Q: What is the target?

A: It is the anaerobic ribonucleoside-triphosphate reductase-activating protein of a Clostridiaceae bacterium. The site consists mostly of loops, with a few strand residues.

Q: Here is the target sequence: MPSVRRWKTVSNIISHKIRVAGIVNDSITDGPGIRLTLFVQGCERNCPGCHNPSSLPLNAGKLYTAQEIMDRIKKNPMLSGVTFSGGEPMLQAEALLPLARMIKDAGLDLAIYTGFTFEELLKQGDPSVMELLSNASTLIDGPFILAQRSLNLSFRGSSNQRILNLKESLAQGKSVEESNPAWIGTSVVDAQYNK

And here is the starting design, a 92-residue minibinder: GKEEELRRRRKEFLERLKEFKELWLKLHGMTPREFKALAFSKGYEPDFFTLLKLSSIMEPKASESEREKLERLREETVEAYRKFEEAERRAR

Predicted complex (target, then binder):
Amino acid sequence: MPSVRRWKTVSNIISHKIRVAGIVNDSITDGPGIRLTLFVQGCERNCPGCHNPSSLPLNAGKLYTAQEIMDRIKKNPMLSGVTFSGGEPMLQAEALLPLARMIKDAGLDLAIYTGFTFEELLKQGDPSVMELLSNASTLIDGPFILAQRSLNLSFRGSSNQRILNLKESLAQGKSVEESNPAWIGTSVVDAQYNK
Amino acid sequence: GKEEELRRRRKEFLERLKEFKELWLKLHGMTPREFKALAFSKGYEPDFFTLLKLSSIMEPKASESEREKLERLREETVEAYRKFEEAERRAR
Repeated sequence: MPSVRRWKTVSNIISHKIRVAGIVNDSITDGPGIRLTLFVQGCERNCPGCHNPSSLPLNAGKLYTAQEIMDRIKKNPMLSGVTFSGGEPMLQAEALLPLARMIKDAGLDLAIYTGFTFEELLKQGDPSVMELLSNASTLIDGPFILAQRSLNLSFRGSSNQRILNLKESLAQGKSVEESNPAWIGTSVVDAQYNK
Repeated sequence: GKEEELRRRRKEFLERLKEFKELWLKLHGMTPREFKALAFSKGYEPDFFTLLKLSSIMEPKASESEREKLERLREETVEAYRKFEEAERRAR
């Protein structure tokens, strides 16, 4: 008889279909360079002014395997990296894991947008979420707050959101701001207004 | 070699694109996420070609010197893209 542990492993591989609201193959707005942005489907937040309202319903979107998405990534030699966004990626952390591992193994940068804060994710301690974070380099955390909207934010919508270095944040067990100029900007605009 | 040239041209294009995009967004009073929303509202994707298309039809609120800088960046970015495309074709 196969063990329950062995069956669970096979079932997870087969069940890792990702519910997707959309794919933008050559985004210039979801991180440095040109990125494939995966907009996942489903979010339980009702952030006023949400930029992706069509991605909120949990039952919408289309199902993709990790391999189908990875095949799209491989066809585009211009990509600087991949960004997970959309609704709430953390709701599908287990389904995203095989894809995140493939992206890392291919040497591509992975960034993740989430409405949770890093501290909330650590406190929850979900194993799939923690492993997903360990396969990414950058986390853009926090809900969009319309009253804190700012034109001086390169890849954030509101000033409460942070751009975090995931390797250092996980190693230290606390949020560590990203220092990479590609993410935080060294442009006159960013430097002038961030001080 | 051809592979090194391809990497160099890709890097040059991405650097010009970053500068052009950032200035364009600043002069139009727009965040990257708002640009994305605008692109989607017009049936476009938030990519380099949409940035070029909107640049041809939208007037920035900018000084003459800022407009000149923006146009120079746009031209440099388009040229860097053309050089990248040519390097990619030669590497095939």

How are its variants judged?

A: Each is compared with the template, the best design so far. All structures and outcomes here come from computation, not measurement.

Q: What do the binder mutations Arg10Asn and Lys36Leu do?

A: They are predicted to impair binding severely, and the variant cannot be placed reliably. In the template, Arg10 on helix 1 hydrogen-bonds to the backbone of target Pro77, Met78 and Leu79, while Lys36 on helix 2 forms a salt bridge with target Asp30. Asparagine may be too short, and leucine has no charge, but their effects cannot be separated.

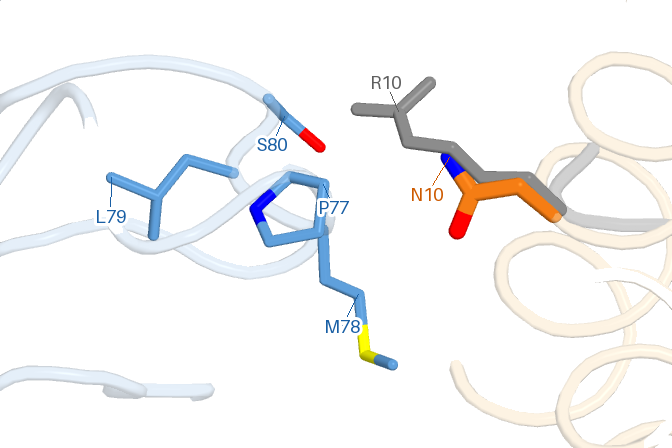
Arg10Asn is overlaid on the template's pose near target Pro77, Met78 and Leu79, with the old side chain gray, the new one orange and target residues blue. Each close-up shows one of several predicted models, with close polar atoms joined by dashes; some don't hold up in repeat predictions, and the text doesn't count them.

Q: What about Phe35Leu?

A: It outperforms the start in silico and becomes the template. On helix 2, phenylalanine lies against target Ile28 and Thr29, whereas leucine keeps only Thr29. The smaller hydrophobic side chain may fit this loop more easily, though the contacts alone don't explain the gain.

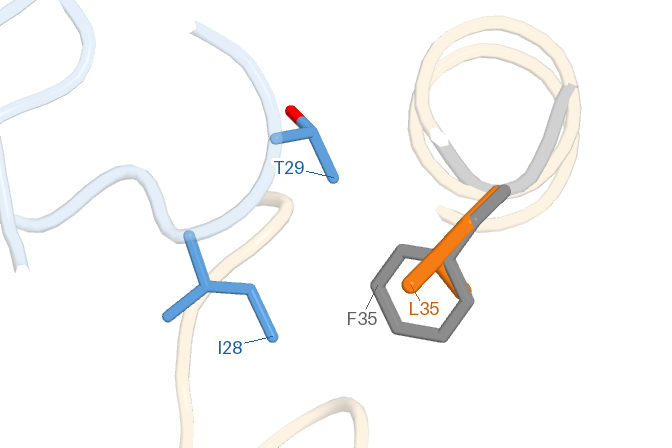
Phe35Leu is shown beside target Ile28 and Thr29.

Q: How do Arg10Lys, Leu14Ala and Phe48Leu fare together?

A: This variant comes out far behind in the prediction, with no dependable binding mode. It alters Arg10's backbone-binding group, trims Leu14 where it covers target Gly33 and Ile34, and shrinks Phe48, which only grazes target Asp26 and Ile28. Lost hydrophobic cover at position 14 is a plausible cause, but is not isolated.

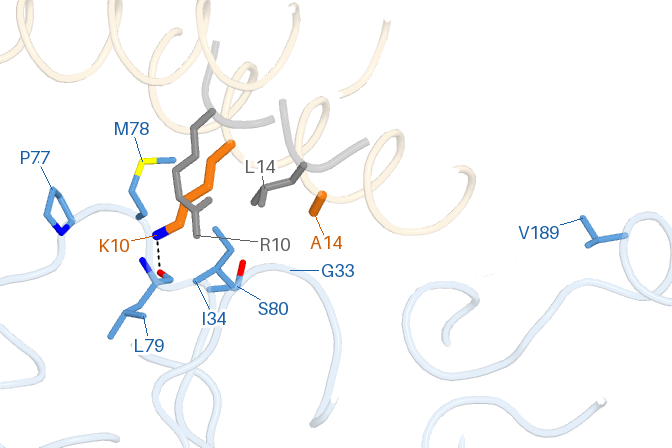
Arg10Lys and Leu14Ala appear with target Gly33, Ile34 and Pro77 through Ser80.

Q: And Arg33Gln?

A: Predicted binding is about the same, so the template stays. Arg33, on helix 2, hydrogen-bonds to target His51 and touches target Phe144. Glutamine instead rests against target His51 and Arg156 and bonds to the backbone of target Phe155, apparently an even trade.

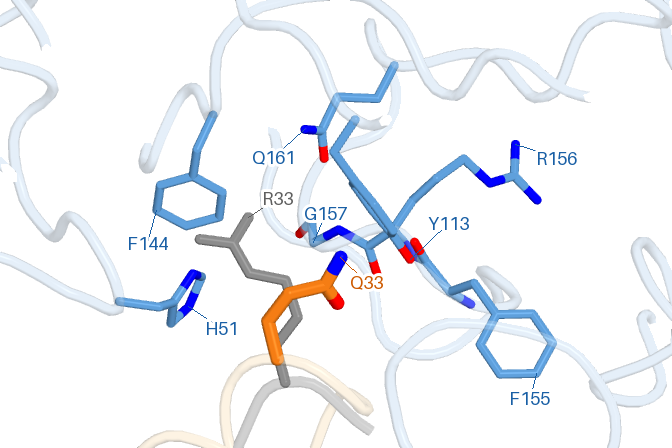
Arg33Gln is drawn among target His51, Phe144, Phe155 and Arg156.

Q: What happens with Arg10Leu and Glu88Leu?

A: The variant is a far poorer predicted binder, and its placement is uncertain. Glu88 on helix 4 merely brushes target Pro77, so suspicion falls more on position 10, where a leucine side chain cannot hydrogen-bond to the backbone of target Met78 and Leu79.

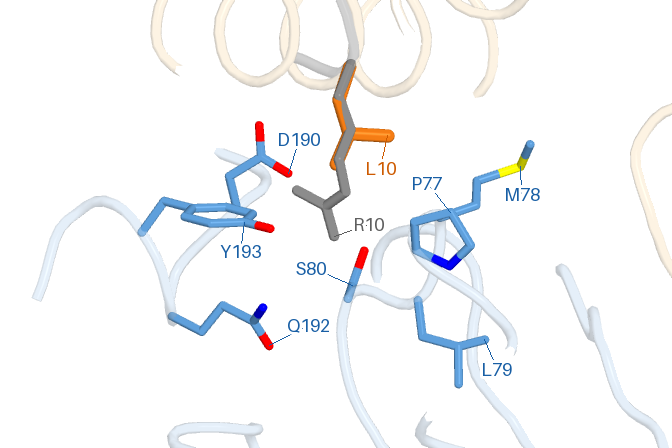
Arg10Leu is laid onto the template's pose near target Pro77 through Ser80.

Q: What of Lys21Trp, Glu34Lys and Glu45Tyr?

A: They underperform badly in silico, leaving no trustworthy complex. In the template, Lys21 bonds to the backbone of target Ile28, Glu34 pairs with target Arg149, and the binder's loop residue Glu45 lies against target Val24. A lost hydrogen bond, charge repulsion or added bulk could each contribute.

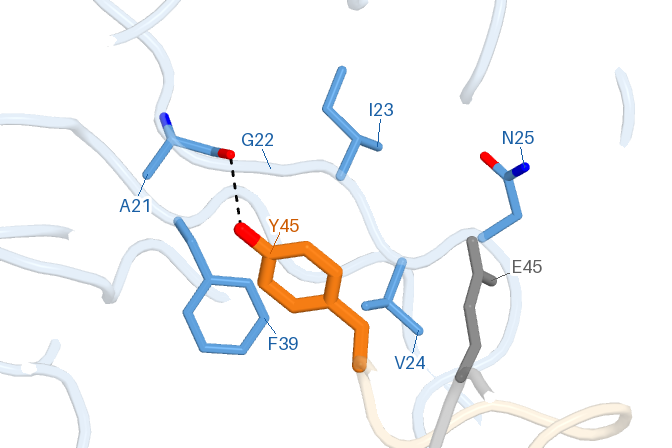
Glu45Tyr is shown near target Ile23, Val24, Asn25 and Phe39.

Q: How does Pro46Asp do?

A: It falls far behind in the prediction, without a reliable pose. Pro46, in a binder loop, nestles against target Val24 and Thr29 and shares a backbone hydrogen bond with target Ile28. Aspartate probably loosens that loop and puts a charge against a largely nonpolar patch.

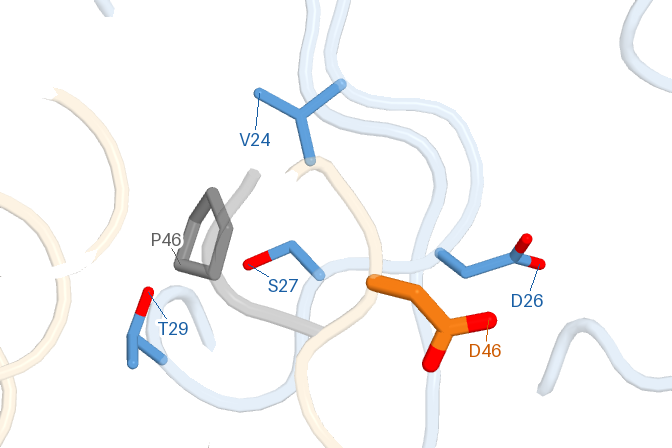
Pro46Asp is overlaid on the template's pose beside target Val24, Asp26, Ser27 and Thr29.

Q: What about Arg10Lys with Arg33His?

A: The pair is predicted to improve binding, and both mutations enter the template. Arg10 bonds to the backbone of target Met78 and Leu79; lysine bonds to that of Pro77 and Leu79 while lying along Met78. His33 keeps the hydrogen bond to target His51 and exchanges contact with target Phe144 for Arg156. Either mutation could supply the gain, but lysine is evidently acceptable at position 10 here.

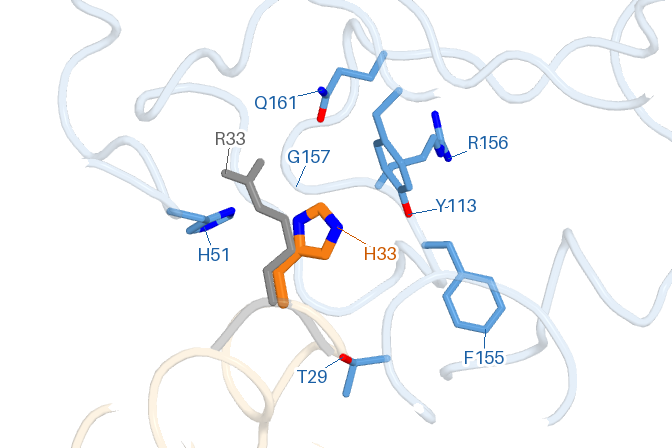
Arg33His appears with target His51, Tyr113, Phe155 and Arg156.

Q: And Phe13Gln, Phe48Leu and Glu88Leu?

A: This combination underperforms in silico. Phe13 on helix 1 spans target Ile34 and Met78, but glutamine reaches only Met78. Leu48 on helix 3 stays marginal, Leu88 still meets target Pro77, and His33 gains contact with target Tyr113. Losing the aromatic bridge between two hydrophobic residues seems the likeliest cause, though it is not tested alone.

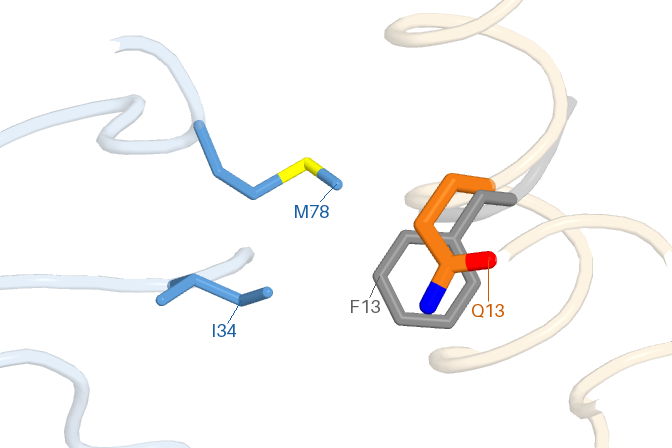
Phe13Gln is drawn with target Ile34 and Met78.

Q: What does Pro32Glu do?

A: It comes out about level in the prediction and is not adopted. Proline, at the start of helix 2, touches target Thr29 and Phe155. Glutamate keeps both, adding contact with target Ser154 and a hydrogen bond to the Phe155 backbone, without evident benefit.

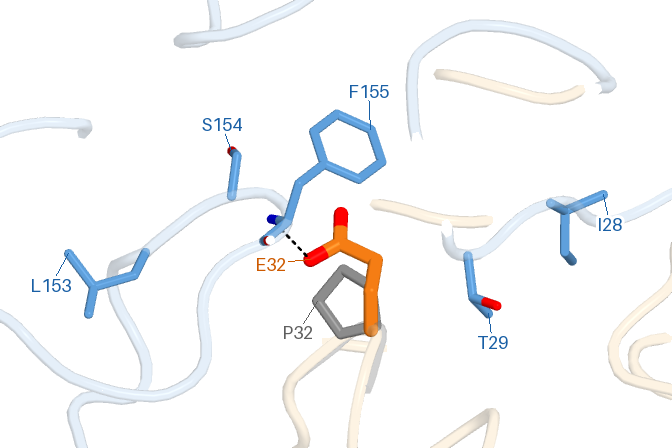
Pro32Glu is shown near target Thr29, Ser154 and Phe155.

Q: How about Glu88Tyr?

A: Predicted binding hardly changes, and the template stands. Either side chain sits against target Pro77, which binder Phe84 now also touches. The position seems tolerant.

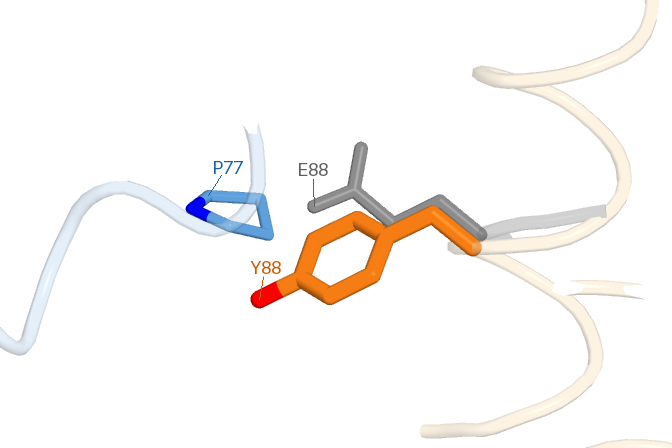
Glu88Tyr appears beside target Pro77.

Q: And Thr31Asn?

A: It roughly ties with the template in silico, so threonine stays. This binder loop residue trades contact with target Leu151 for a hydrogen bond to the backbone of target Ser150. Binder His33 also picks up target Tyr113 and the Phe155 backbone, yet the changes appear to cancel.

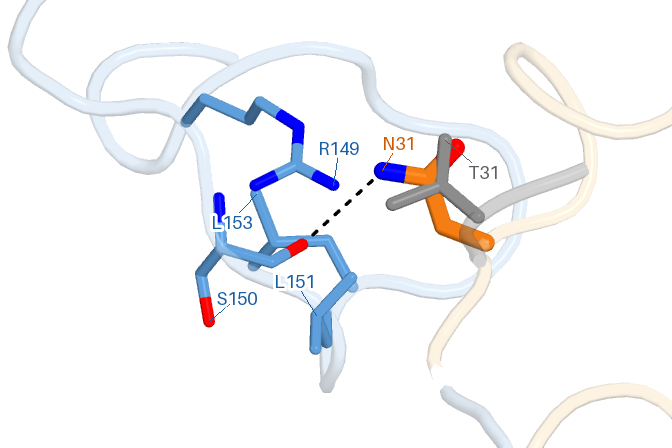
Thr31Asn is drawn with target Arg149, Ser150 and Leu151.

Q: What comes of Lys26Arg with Glu34Pro?

A: The result is a much poorer predicted binder with no well-defined placement. In the template, Lys26 on helix 1 touches target Val188, and Glu34 pairs with target Arg149. Proline removes that charge and may disturb helix 2, although the larger arginine could also matter.

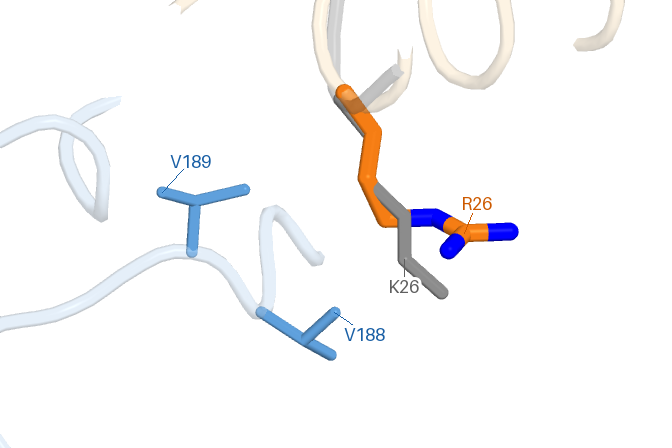
Lys26Arg is laid onto the template's pose near target Val188 and Val189.

Q: What about Lys21Ser?

A: It is predicted to impair binding. From helix 1, Lys21 lies against target Ile28 and hydrogen-bonds to its backbone. Serine, presumably too short, makes no lasting contact. New packing by binder His33 and Glu34, on target Tyr113 and Arg149 respectively, does not compensate.

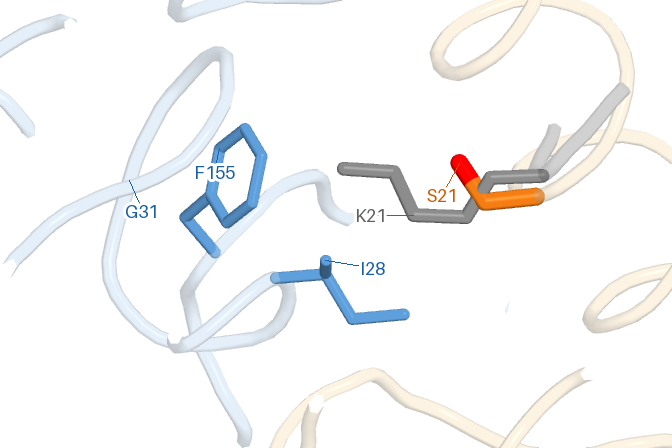
Lys21Ser is shown with target Ile28, Gly31 and Phe155.

Q: How do Pro32Glu, Glu34Asp and Ala37Ile fare?

A: These helix 2 mutations come out ahead in the prediction, and all are kept. Glu32 adds a hydrogen bond to the backbone of target Phe155, Asp34 preserves the salt bridge with target Arg149, and Ile37 reaches target His51, where alanine has no stable contact. Since Pro32Glu alone is neutral, the larger hydrophobic residue at 37 is an attractive explanation, but the credit belongs to the set.

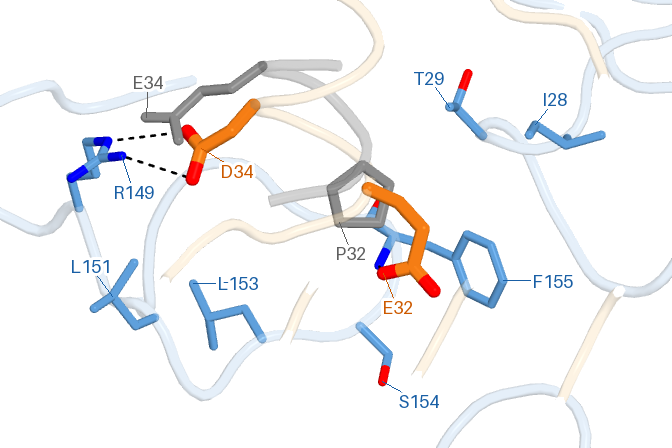
Pro32Glu and Glu34Asp appear near target Thr29, Arg149 and Phe155.

Q: Which design is best overall?

A: The one carrying Arg10Lys, Pro32Glu, Arg33His, Glu34Asp, Phe35Leu and Ala37Ile. It is a far better predicted binder than the start, with a confidently modelled interface.

Its sequence is: GKEEELRRRKKEFLERLKEFKELWLKLHGMTEHDLKILAFSKGYEPDFFTLLKLSSIMEPKASESEREKLERLREETVEAYRKFEEAERRAR

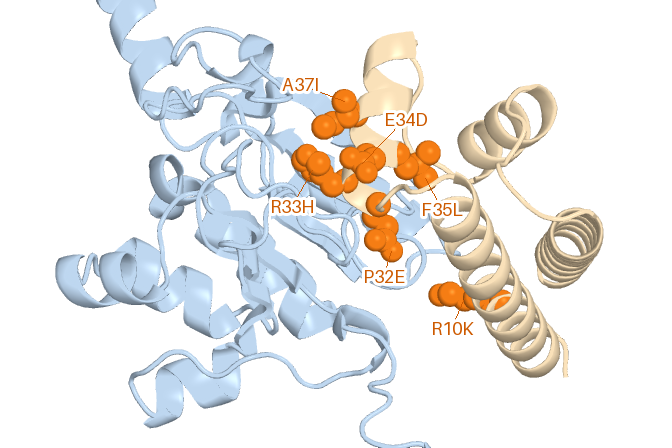
The whole final complex shows the target in pale blue and the binder in pale orange, with side chains that differ from the start as orange spheres.

Q: What does this target want from a binder?

A: The predictions favor long, positively charged hydrogen-bond donors at binder positions 10 and 21, reaching the target backbone around Leu79 and Ile28. They favor hydrophobic cover for target Ile34 and Met78, supplied by binder Phe13 and Leu14 alongside the unvaried Leu17, Tyr81 and Phe84. Binder Pro46 and Leu35 suit the target stretch from Val24 to Thr29.

On helix 2, the favored combination has an acid at 34 facing target Arg149, lysine at 36 facing target Asp30, and His33 and Ile37 against target His51. Binder positions 31, 32 and 88 allow some variation. The predictions argue against serine at 21 and aspartate at 46. Less certainly, because those mutations come in groups, they disfavor short neutral residues at 10, less hydrophobic bulk at 13 or 14, and losing either salt bridge.